# Designing a nanobody against Pcc1

Our target is the transcription factor Pcc1 from Cuniculiplasma.

Here is its sequence: MHIDLSLSGSKETIDTFLKCASPENDGFVIMERVESEKLTIKINNVKLSSIYSLTDEFLKIFEIVEKIFEDYS

And here is the starting nanobody, numbered sequentially along the chain: EVQLVESGGGLVQAGGSLRLSCAASGSISIDSDMRWYRQAPGKQRELVASIRRGVMELYVDSVKGRFTISRDNAENTLYLQMNSLKPEDTAVYYCWDGPYGDPDPDYWGQGTQVTVSS

Modelled complex:
Amino acid sequence: MHIDLSLSGSKETIDTFLKCASPENDGFVIMERVESEKLTIKINNVKLSSIYSLTDEFLKIFEIVEKIFEDYS
Amino acid sequence: EVQLVESGGGLVQAGGSLRLSCAASGSISIDSDMRWYRQAPGKQRELVASIRRGVMELYVDSVKGRFTISRDNAENTLYLQMNSLKPEDTAVYYCWDGPYGDPDPDYWGQGTQVTVSS
């Protein structure tokens, strides 16, 4: 199964997310910066249950990064 | 307990557009994972799109660039904007709401029929 995730946030949040969530070179997860405030994550050849686990991890990281910038503003 | 009601389905010509709605009759957490599924005749129910916290949208490859999922927190309503419809999009579309990270859906609506004619 192949899916596209879209994450929307500030440029700084997306930049930091990419540094924190750098993918291993496993061939199943590809991150593409579409715009300064939007990241596309392509997930290929995985089960639906694995997709849910991956999206949970990505959202968790994204929330942590959001809090970092909220605390420094 | 949340009850979900889908609407907005119908008959449309290929290349056309439809907007599906899913109205919830209870409080839905902003952290909920809300999804659209579809089931075509003779096929298994498949994920179409999901939205979490308004910041993470997921689309299967077959609908990316054509469908847009969105949520109106003030109205407790989930939407699916379907553009550039194709005959292969013909299916019953189901709304789903469940605990985040749960692989099995807890709540299903009755579905809304979408039929795309050539």

Every structure and binding effect here, however plausible, is computed rather than measured.

## The CDR2 strand and the other loops

The E57->K + L58->G + Y59->H variant should bind the target far less tightly than the starting nanobody, our first template. In the template, E57 and Y59 make backbone hydrogen bonds with target S6 and D4, pairing CDR2 with a target strand, while L58 rests against target I3 and L5. The variant cannot be placed reliably. Glycine removes a hydrophobic side chain and loosens the backbone, so it is a reasonable suspect, but we cannot separate the three substitutions.

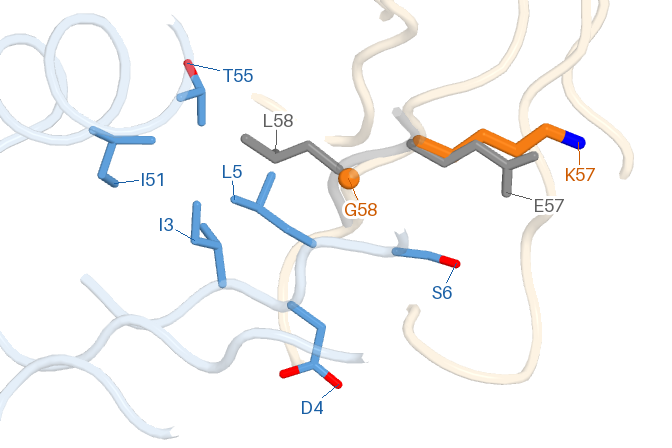
E57->K and L58->G laid onto the template's pose near target I3, L5 and S6, with old side chains gray, new ones orange and target residues blue. Each close-up shows one of several predicted models, with close polar atoms joined by dashes; the discussion ignores those that don't recur across predictions.

Next we evaluate D33->T + D102->N + P105->V, and the result is a looser predicted binder than the template. Of the original residues, only D102 in CDR3 so much as grazes the target, at its Y52. The variant has no dependable pose, and the contacts do not explain the loss. We keep the template.

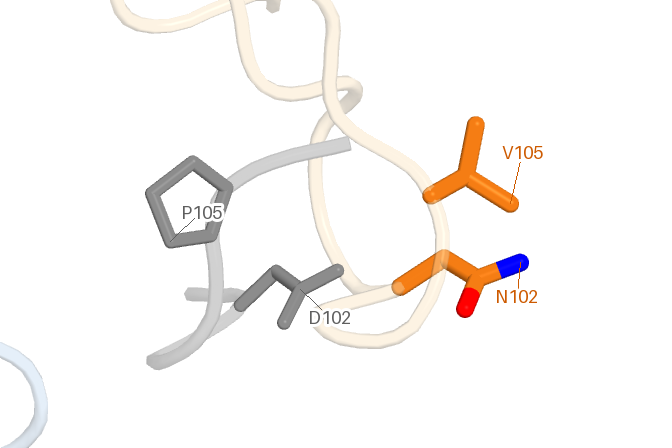
D102->N and P105->V laid onto the template's pose, with no target residue close enough to draw.

## CDR1, CDR2 and the target's helical face

In CDR1, R35->W is predicted to strengthen binding. The arginine lies against Y52 on a target helix and hydrogen bonds to it. Tryptophan gives up that bond but keeps the packing. Nearby, binder R52 gains contact with target Y52, and binder M56 loses target F58. Presumably a broad aromatic ring suits this tyrosine better than a flexible, charged chain does. This design becomes the template.

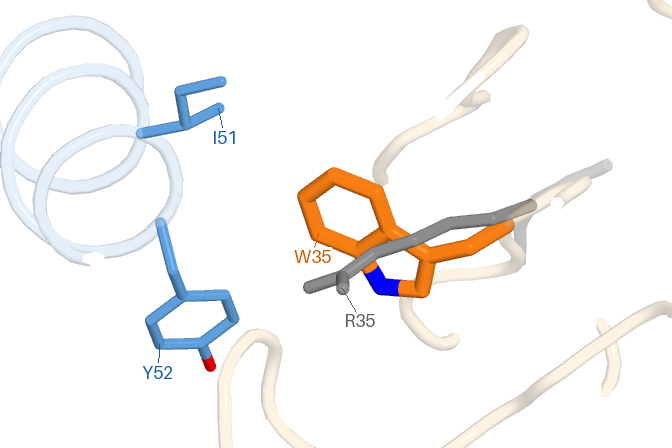
R35->W beside target I51 and Y52.

The Y59->H variant should bind about as well as the template. Histidine keeps the backbone hydrogen bond to target D4. Elsewhere, binder M56 regains target F58, while binder V55 loses its backbone bond to target S8. So another ring appears acceptable here, which makes histidine a less likely culprit in our first design. With nothing gained, tyrosine stays.

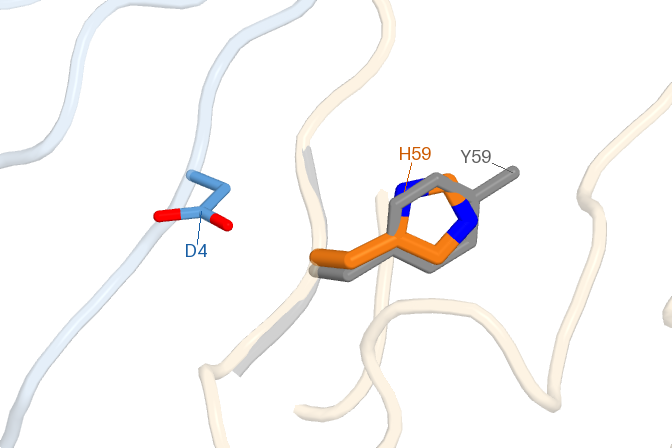
Y59->H beside target D4.

Now it is D33->W + R52->Y + D104->E under evaluation, and we get a tighter predicted binder. Binder D33 only brushes target Y52, whereas tryptophan reaches both L5 on the target's strand and T55 on its helix. The binder's own position 52 gives up a salt bridge to target D56 and a hydrogen bond to target T55, retaining only its packing against target L59. E104 makes no lasting contact.

Around them, binder Y37 gains a hydrogen bond to target Y52, binder R53 switches its salt bridge from target E63 to E66, and binder M56 trades target L5 and L59 for F62. Aromatic packing may outweigh the lost polar bonds, although no single substitution can take the credit. All three enter the template.

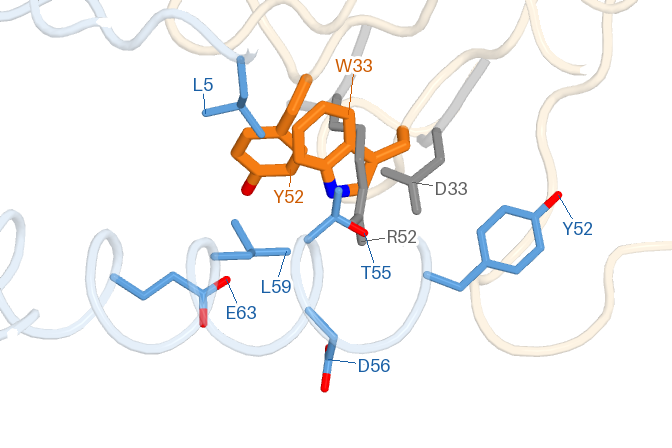
R52->Y and D33->W among target L5, Y52, T55, D56 and L59.

Back in CDR1, W35->L is expected to weaken binding greatly. Tryptophan lies against target Y52, but leucine holds no stable contact at all. Two framework contacts also go: binder Y37's hydrogen bond to target Y52 and binder L47's packing against target L48. Hydrophobicity alone seems insufficient without the reach and flat surface of the indole. We keep W35.

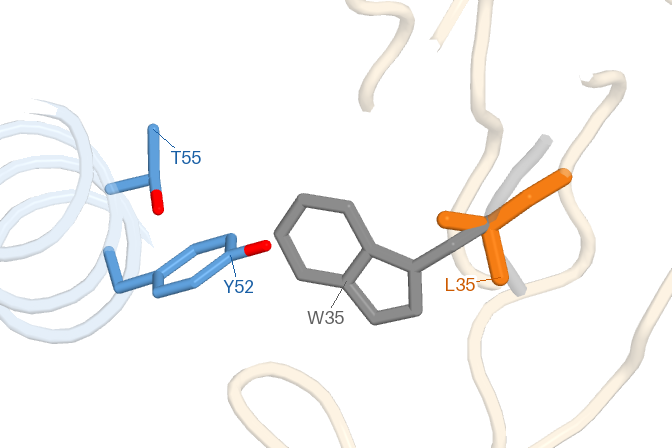
W35->L near target Y52 and T55.

## CDR2 together with CDR3

The L58->I + Y59->P + Y100->W variant should bind far less tightly than the template. There, L58 touches target I3, Y59 pairs with target D4, and Y100 lies against target Y52 and D56. No trustworthy pose emerges for the variant. Proline lacks a backbone amide hydrogen and fits poorly in a paired strand, which offers one possible reason. We carry none of these forward.

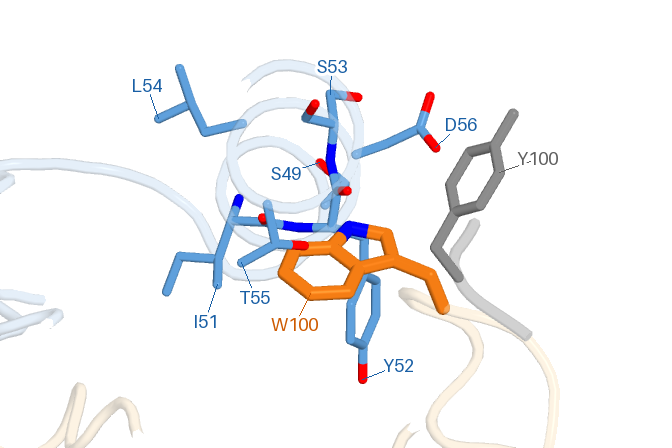
Y100->W laid onto the template's pose near target Y52, T55 and D56.

We turn to L58->F + Y59->K + Y100->W, and the result is a much looser predicted binder. The same template contacts are at stake, and again the variant's placement is uncertain, this time without any proline. Phenylalanine might crowd the strand, lysine might be a poor replacement for a ring, or the tryptophan common to both designs might be at fault. The template stands.

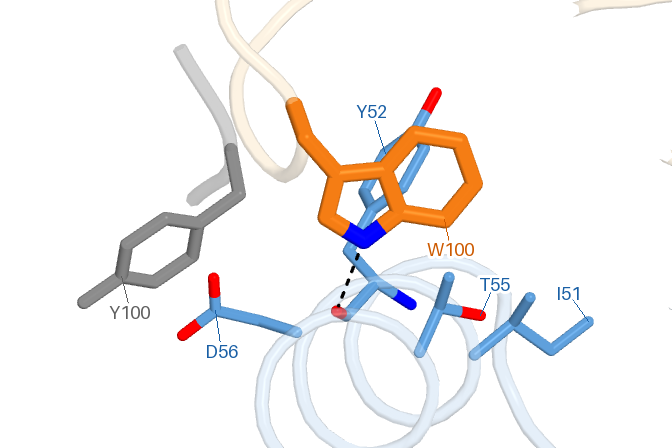
Y100->W near target I51, Y52, T55 and D56.

In the binder's CDR2, Y52->F leaves predicted binding about as it is. Tyrosine sits against target L59, and phenylalanine keeps that contact while also meeting target F62. The hydroxyl therefore looks dispensable, as we might expect beside two hydrophobic residues. The template keeps its tyrosine.

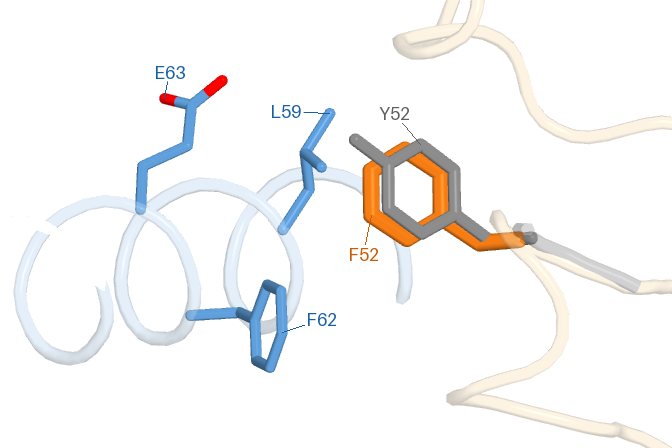
Binder Y52->F beside target L59, F62 and E63.

Here it is P99->D + D102->N being evaluated, and the design is computed to bind more tightly than the template. Position 99 has no persistent target contact before or after, and position 102 loses its faint touch on target Y52. The one gain lies elsewhere, where binder L58 now meets target L5. A change in the shape of CDR3 could be responsible, but the contacts say little. Both substitutions join the template.

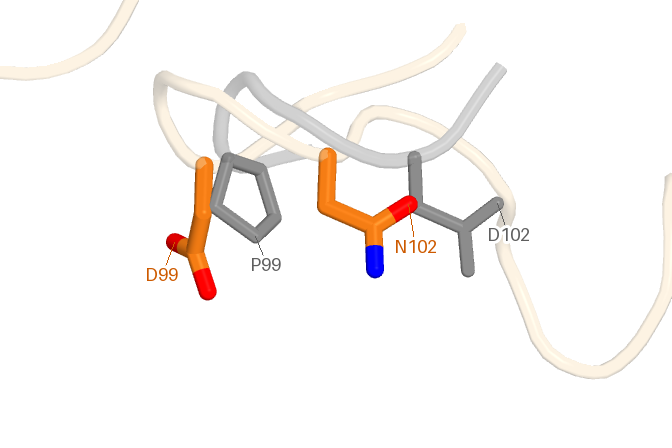
D102->N and P99->D, with no target residue near enough to show.

Across all three loops, W33->Y + L58->F + Y100->G is predicted to weaken binding sharply. In the template, W33 spans target L5 and T55, L58 covers target I3 and L5, and Y100 touches target D56. The variant has no reliable pose to compare. Every design that alters L58 has now fared badly, which suggests that leucine fits its site closely, though it is never changed alone. We stay with the template.

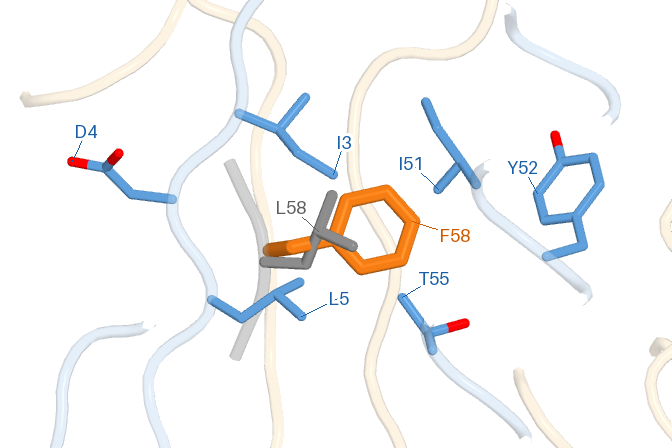
L58->F near target I3, L5, I51 and T55.

The G54->D + Y100->R + P105->I variant should bind more tightly than the template. Curiously, none of the new side chains holds a steady target contact, and position 100 actually lets go of target D56. The gains are in CDR1: W33 adds a hydrogen bond to the backbone of target T55 and packing against target L59, while W35 now reaches target T55. Binder M56 loses target F62. We can infer an indirect effect that seats the tryptophans better, without knowing which substitution produces it. This is our new template.

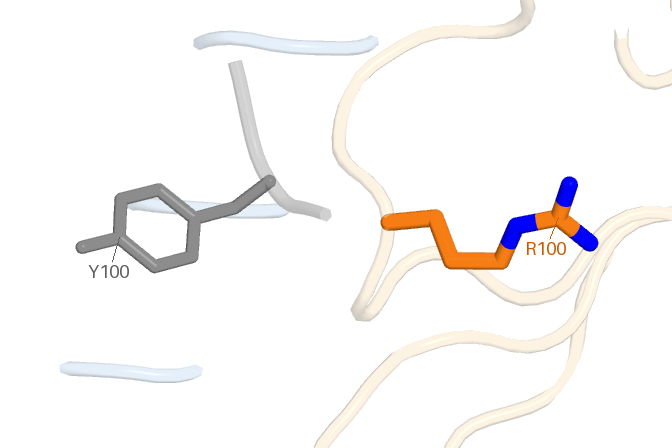
Y100->R, with the earlier binder laid onto the new pose and no target residue close enough to draw.

## The hydrophobic patch between strand and helix

Now we evaluate M56->I, and the result is a far looser predicted binder. Methionine reaches target L5 and L7 on the strand and F58 on the helix, while isoleucine retains only L7. Binder W33 also loses target L5 and L59, and a new contact between binder L47 and target I51 does not compensate. This site probably needs a long, flexible side chain, and isoleucine is shorter and branches next to the backbone. M56 stays.

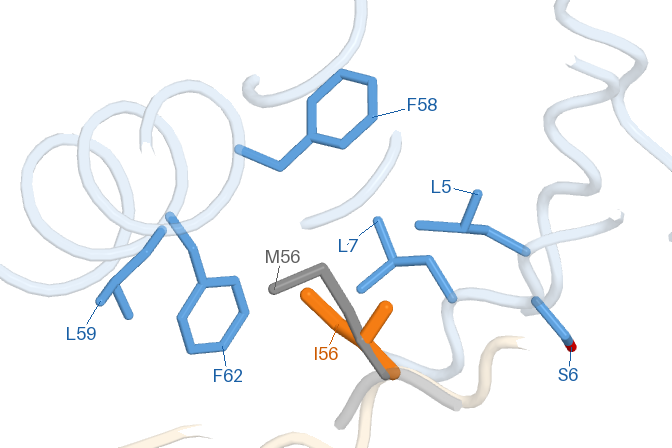
M56->I among target L5, L7, F58 and F62.

On the paired strand, Y59->D is expected to weaken binding severely. The backbone hydrogen bond to target D4 survives, so that bond alone is not enough. Binder D61 now sits close to the similarly charged target D4, binder L58 loses target L5, and binder W33 loses target L59. Both the missing ring and the extra negative charge in an acidic neighborhood may contribute. We keep Y59.

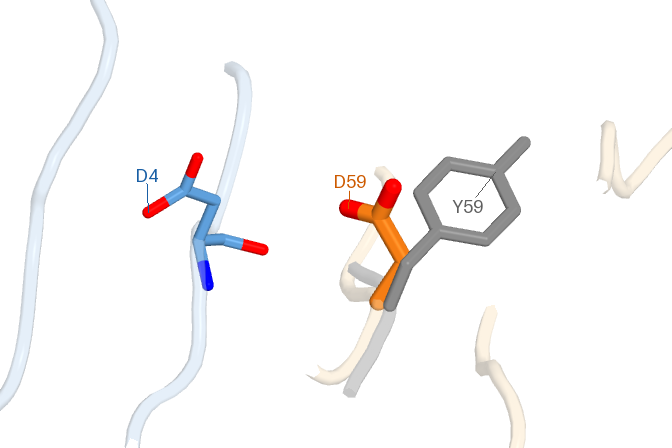
Y59->D beside target D4.

The W33->F + M56->L + Y59->N variant should bind far less tightly than the template. Phenylalanine keeps its packing against target T55 and L59 but misses target L5, and it has no ring NH for the bond to the target's backbone. Leucine, like isoleucine, reaches only target L7. Asparagine maintains the strand pairing, yet binder D61 again approaches target D4, even without a new charge at 59. Binder W35 also loses target T55. Several losses plausibly add up, and the template is unchanged.

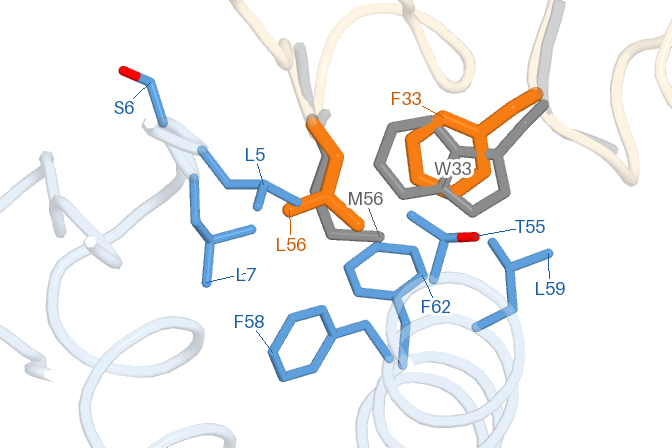
M56->L and W33->F among target L5, L7, T55, F58 and L59.

Next comes the reversion W35->R, and it gives a much looser predicted binder. By now W35 touches target I51, Y52 and T55, whereas arginine merely skims Y52. The neighboring binder W33 loses target L5 and T55, including its hydrogen bond. Binder R100 gains a salt bridge to target D56, and binder M56 gains target T55 and L59, but these do not make up the difference. The two tryptophans seem to work as a pair, so W35 remains.

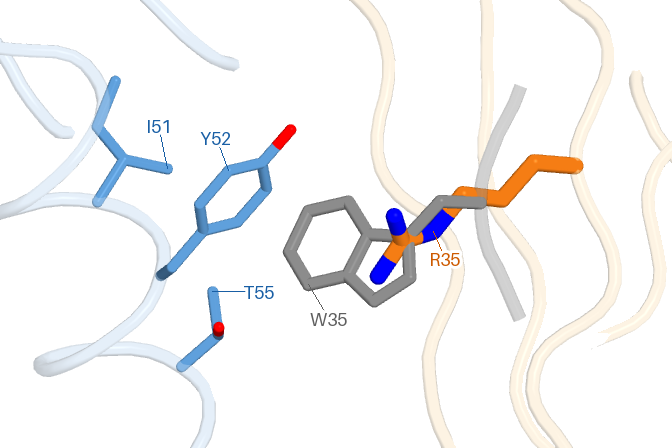
W35->R beside target I51, Y52 and T55.

## Along the paired strands

In CDR2, Y59->G is predicted to weaken binding greatly. The template's Y59 pairs with target D4 through its backbone, which glycine could do in principle, yet the variant finds no convincing pose. Since histidine is tolerated and aspartate is not, a ring here may help hold the strand in shape for pairing. Tyrosine stays.

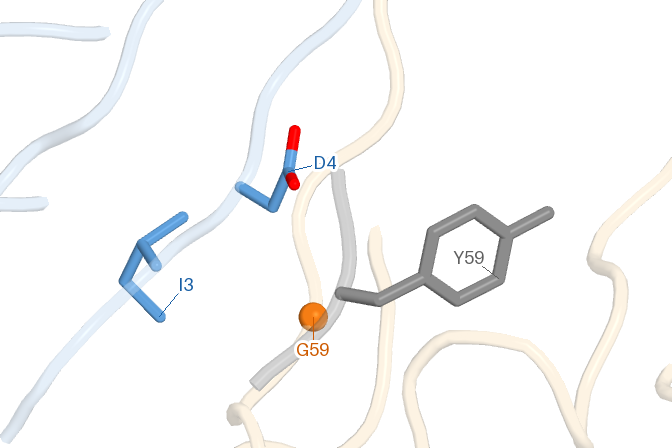
Y59->G laid onto the template's pose near target I3 and D4.

The M56->T variant should bind far less tightly than the template. We exchange the side chain that spans target L5, L7 and F58 for a short, branched, partly polar one, and the resulting pose is too uncertain to read. As with isoleucine and leucine, lack of reach is a likely explanation. We keep methionine.

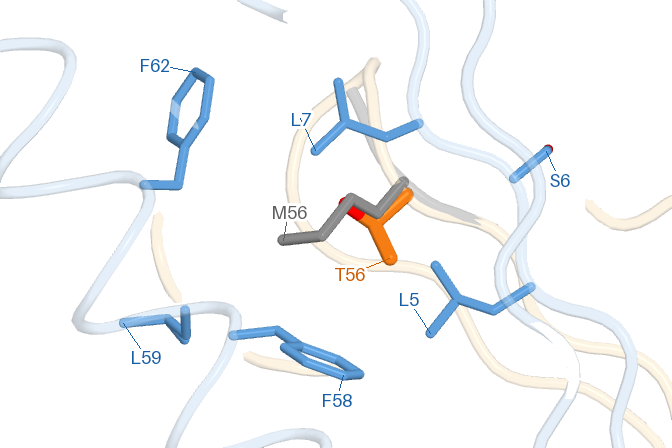
M56->T laid onto the template's pose near target L5, L7 and F58.

Now it is D31->E + E57->R + N102->A being evaluated, and the design is predicted to bind about as tightly as the template. Binder D31 scarcely meets target L59, and the longer glutamate comes near the like charge of target E63. Alanine drops the contact that N102 makes with target Y52 in the current template, and binder W33 loses target L59. Arginine at 57 reverses the charge yet keeps the backbone bond to target S6, suggesting that this position works mainly through its main chain. The template stays.

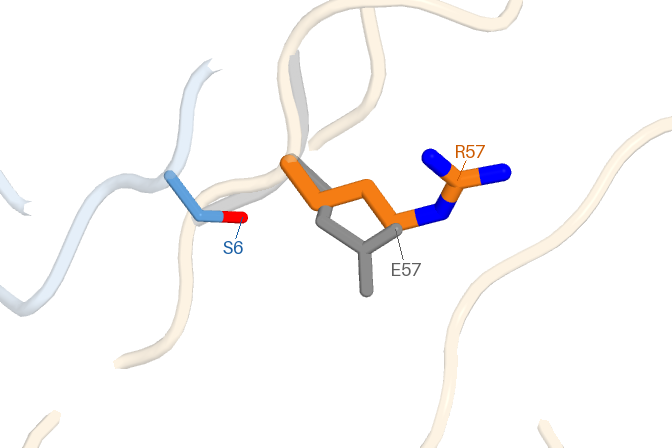
E57->R beside target S6.

## The whole interface

The best design overall is the template established by G54->D + Y100->R + P105->I, and it is predicted to bind far better than the starting nanobody, with a confidently modelled interface. Altogether it carries D33->W + R35->W + R52->Y + G54->D + P99->D + Y100->R + D102->N + D104->E + P105->I.

Here is its sequence: EVQLVESGGGLVQAGGSLRLSCAASGSISIDSWMWWYRQAPGKQRELVASIYRDVMELYVDSVKGRFTISRDNAENTLYLQMNSLKPEDTAVYYCWDGDRGNPEIDYWGQGTQVTVSS

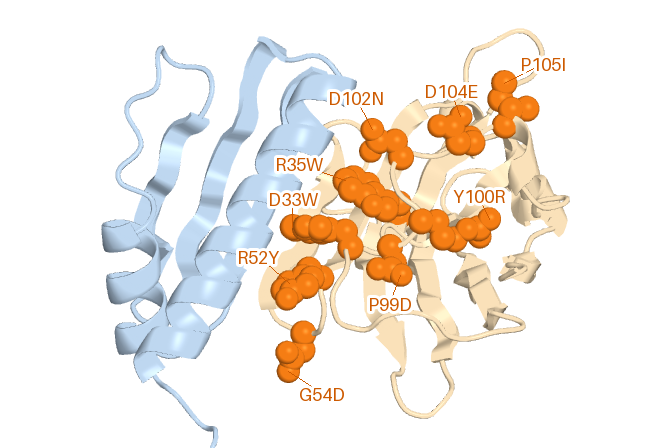
The whole final complex, with the target pale blue, the binder pale orange and the side chains that differ from the start as orange spheres.

So what does Pcc1 want from a binder? The predictions favor a strand that pairs with its own, with backbone bonds from binder V55, E57, Y59 and D61 to target S8, S6, D4 and H2. Along that binder strand they favor methionine at 56, a ring such as tyrosine or histidine at 59, and probably leucine at 58, while 57 appears to accept either charge.

Against the helical face, they favor large aromatics: tryptophan at binder 35 for target I51, Y52 and T55, probably another at 33 for target L5, T55 and L59, and either tyrosine or phenylalanine at binder 52. Polar contacts complete the site, from binder Y37, R53 and K64 to target Y52, E66 and D4, and any benefit from the CDR3 substitutions seems indirect. The predictions argue against leucine or arginine at binder 35, shorter branched side chains at 56, and glycine or aspartate at 59.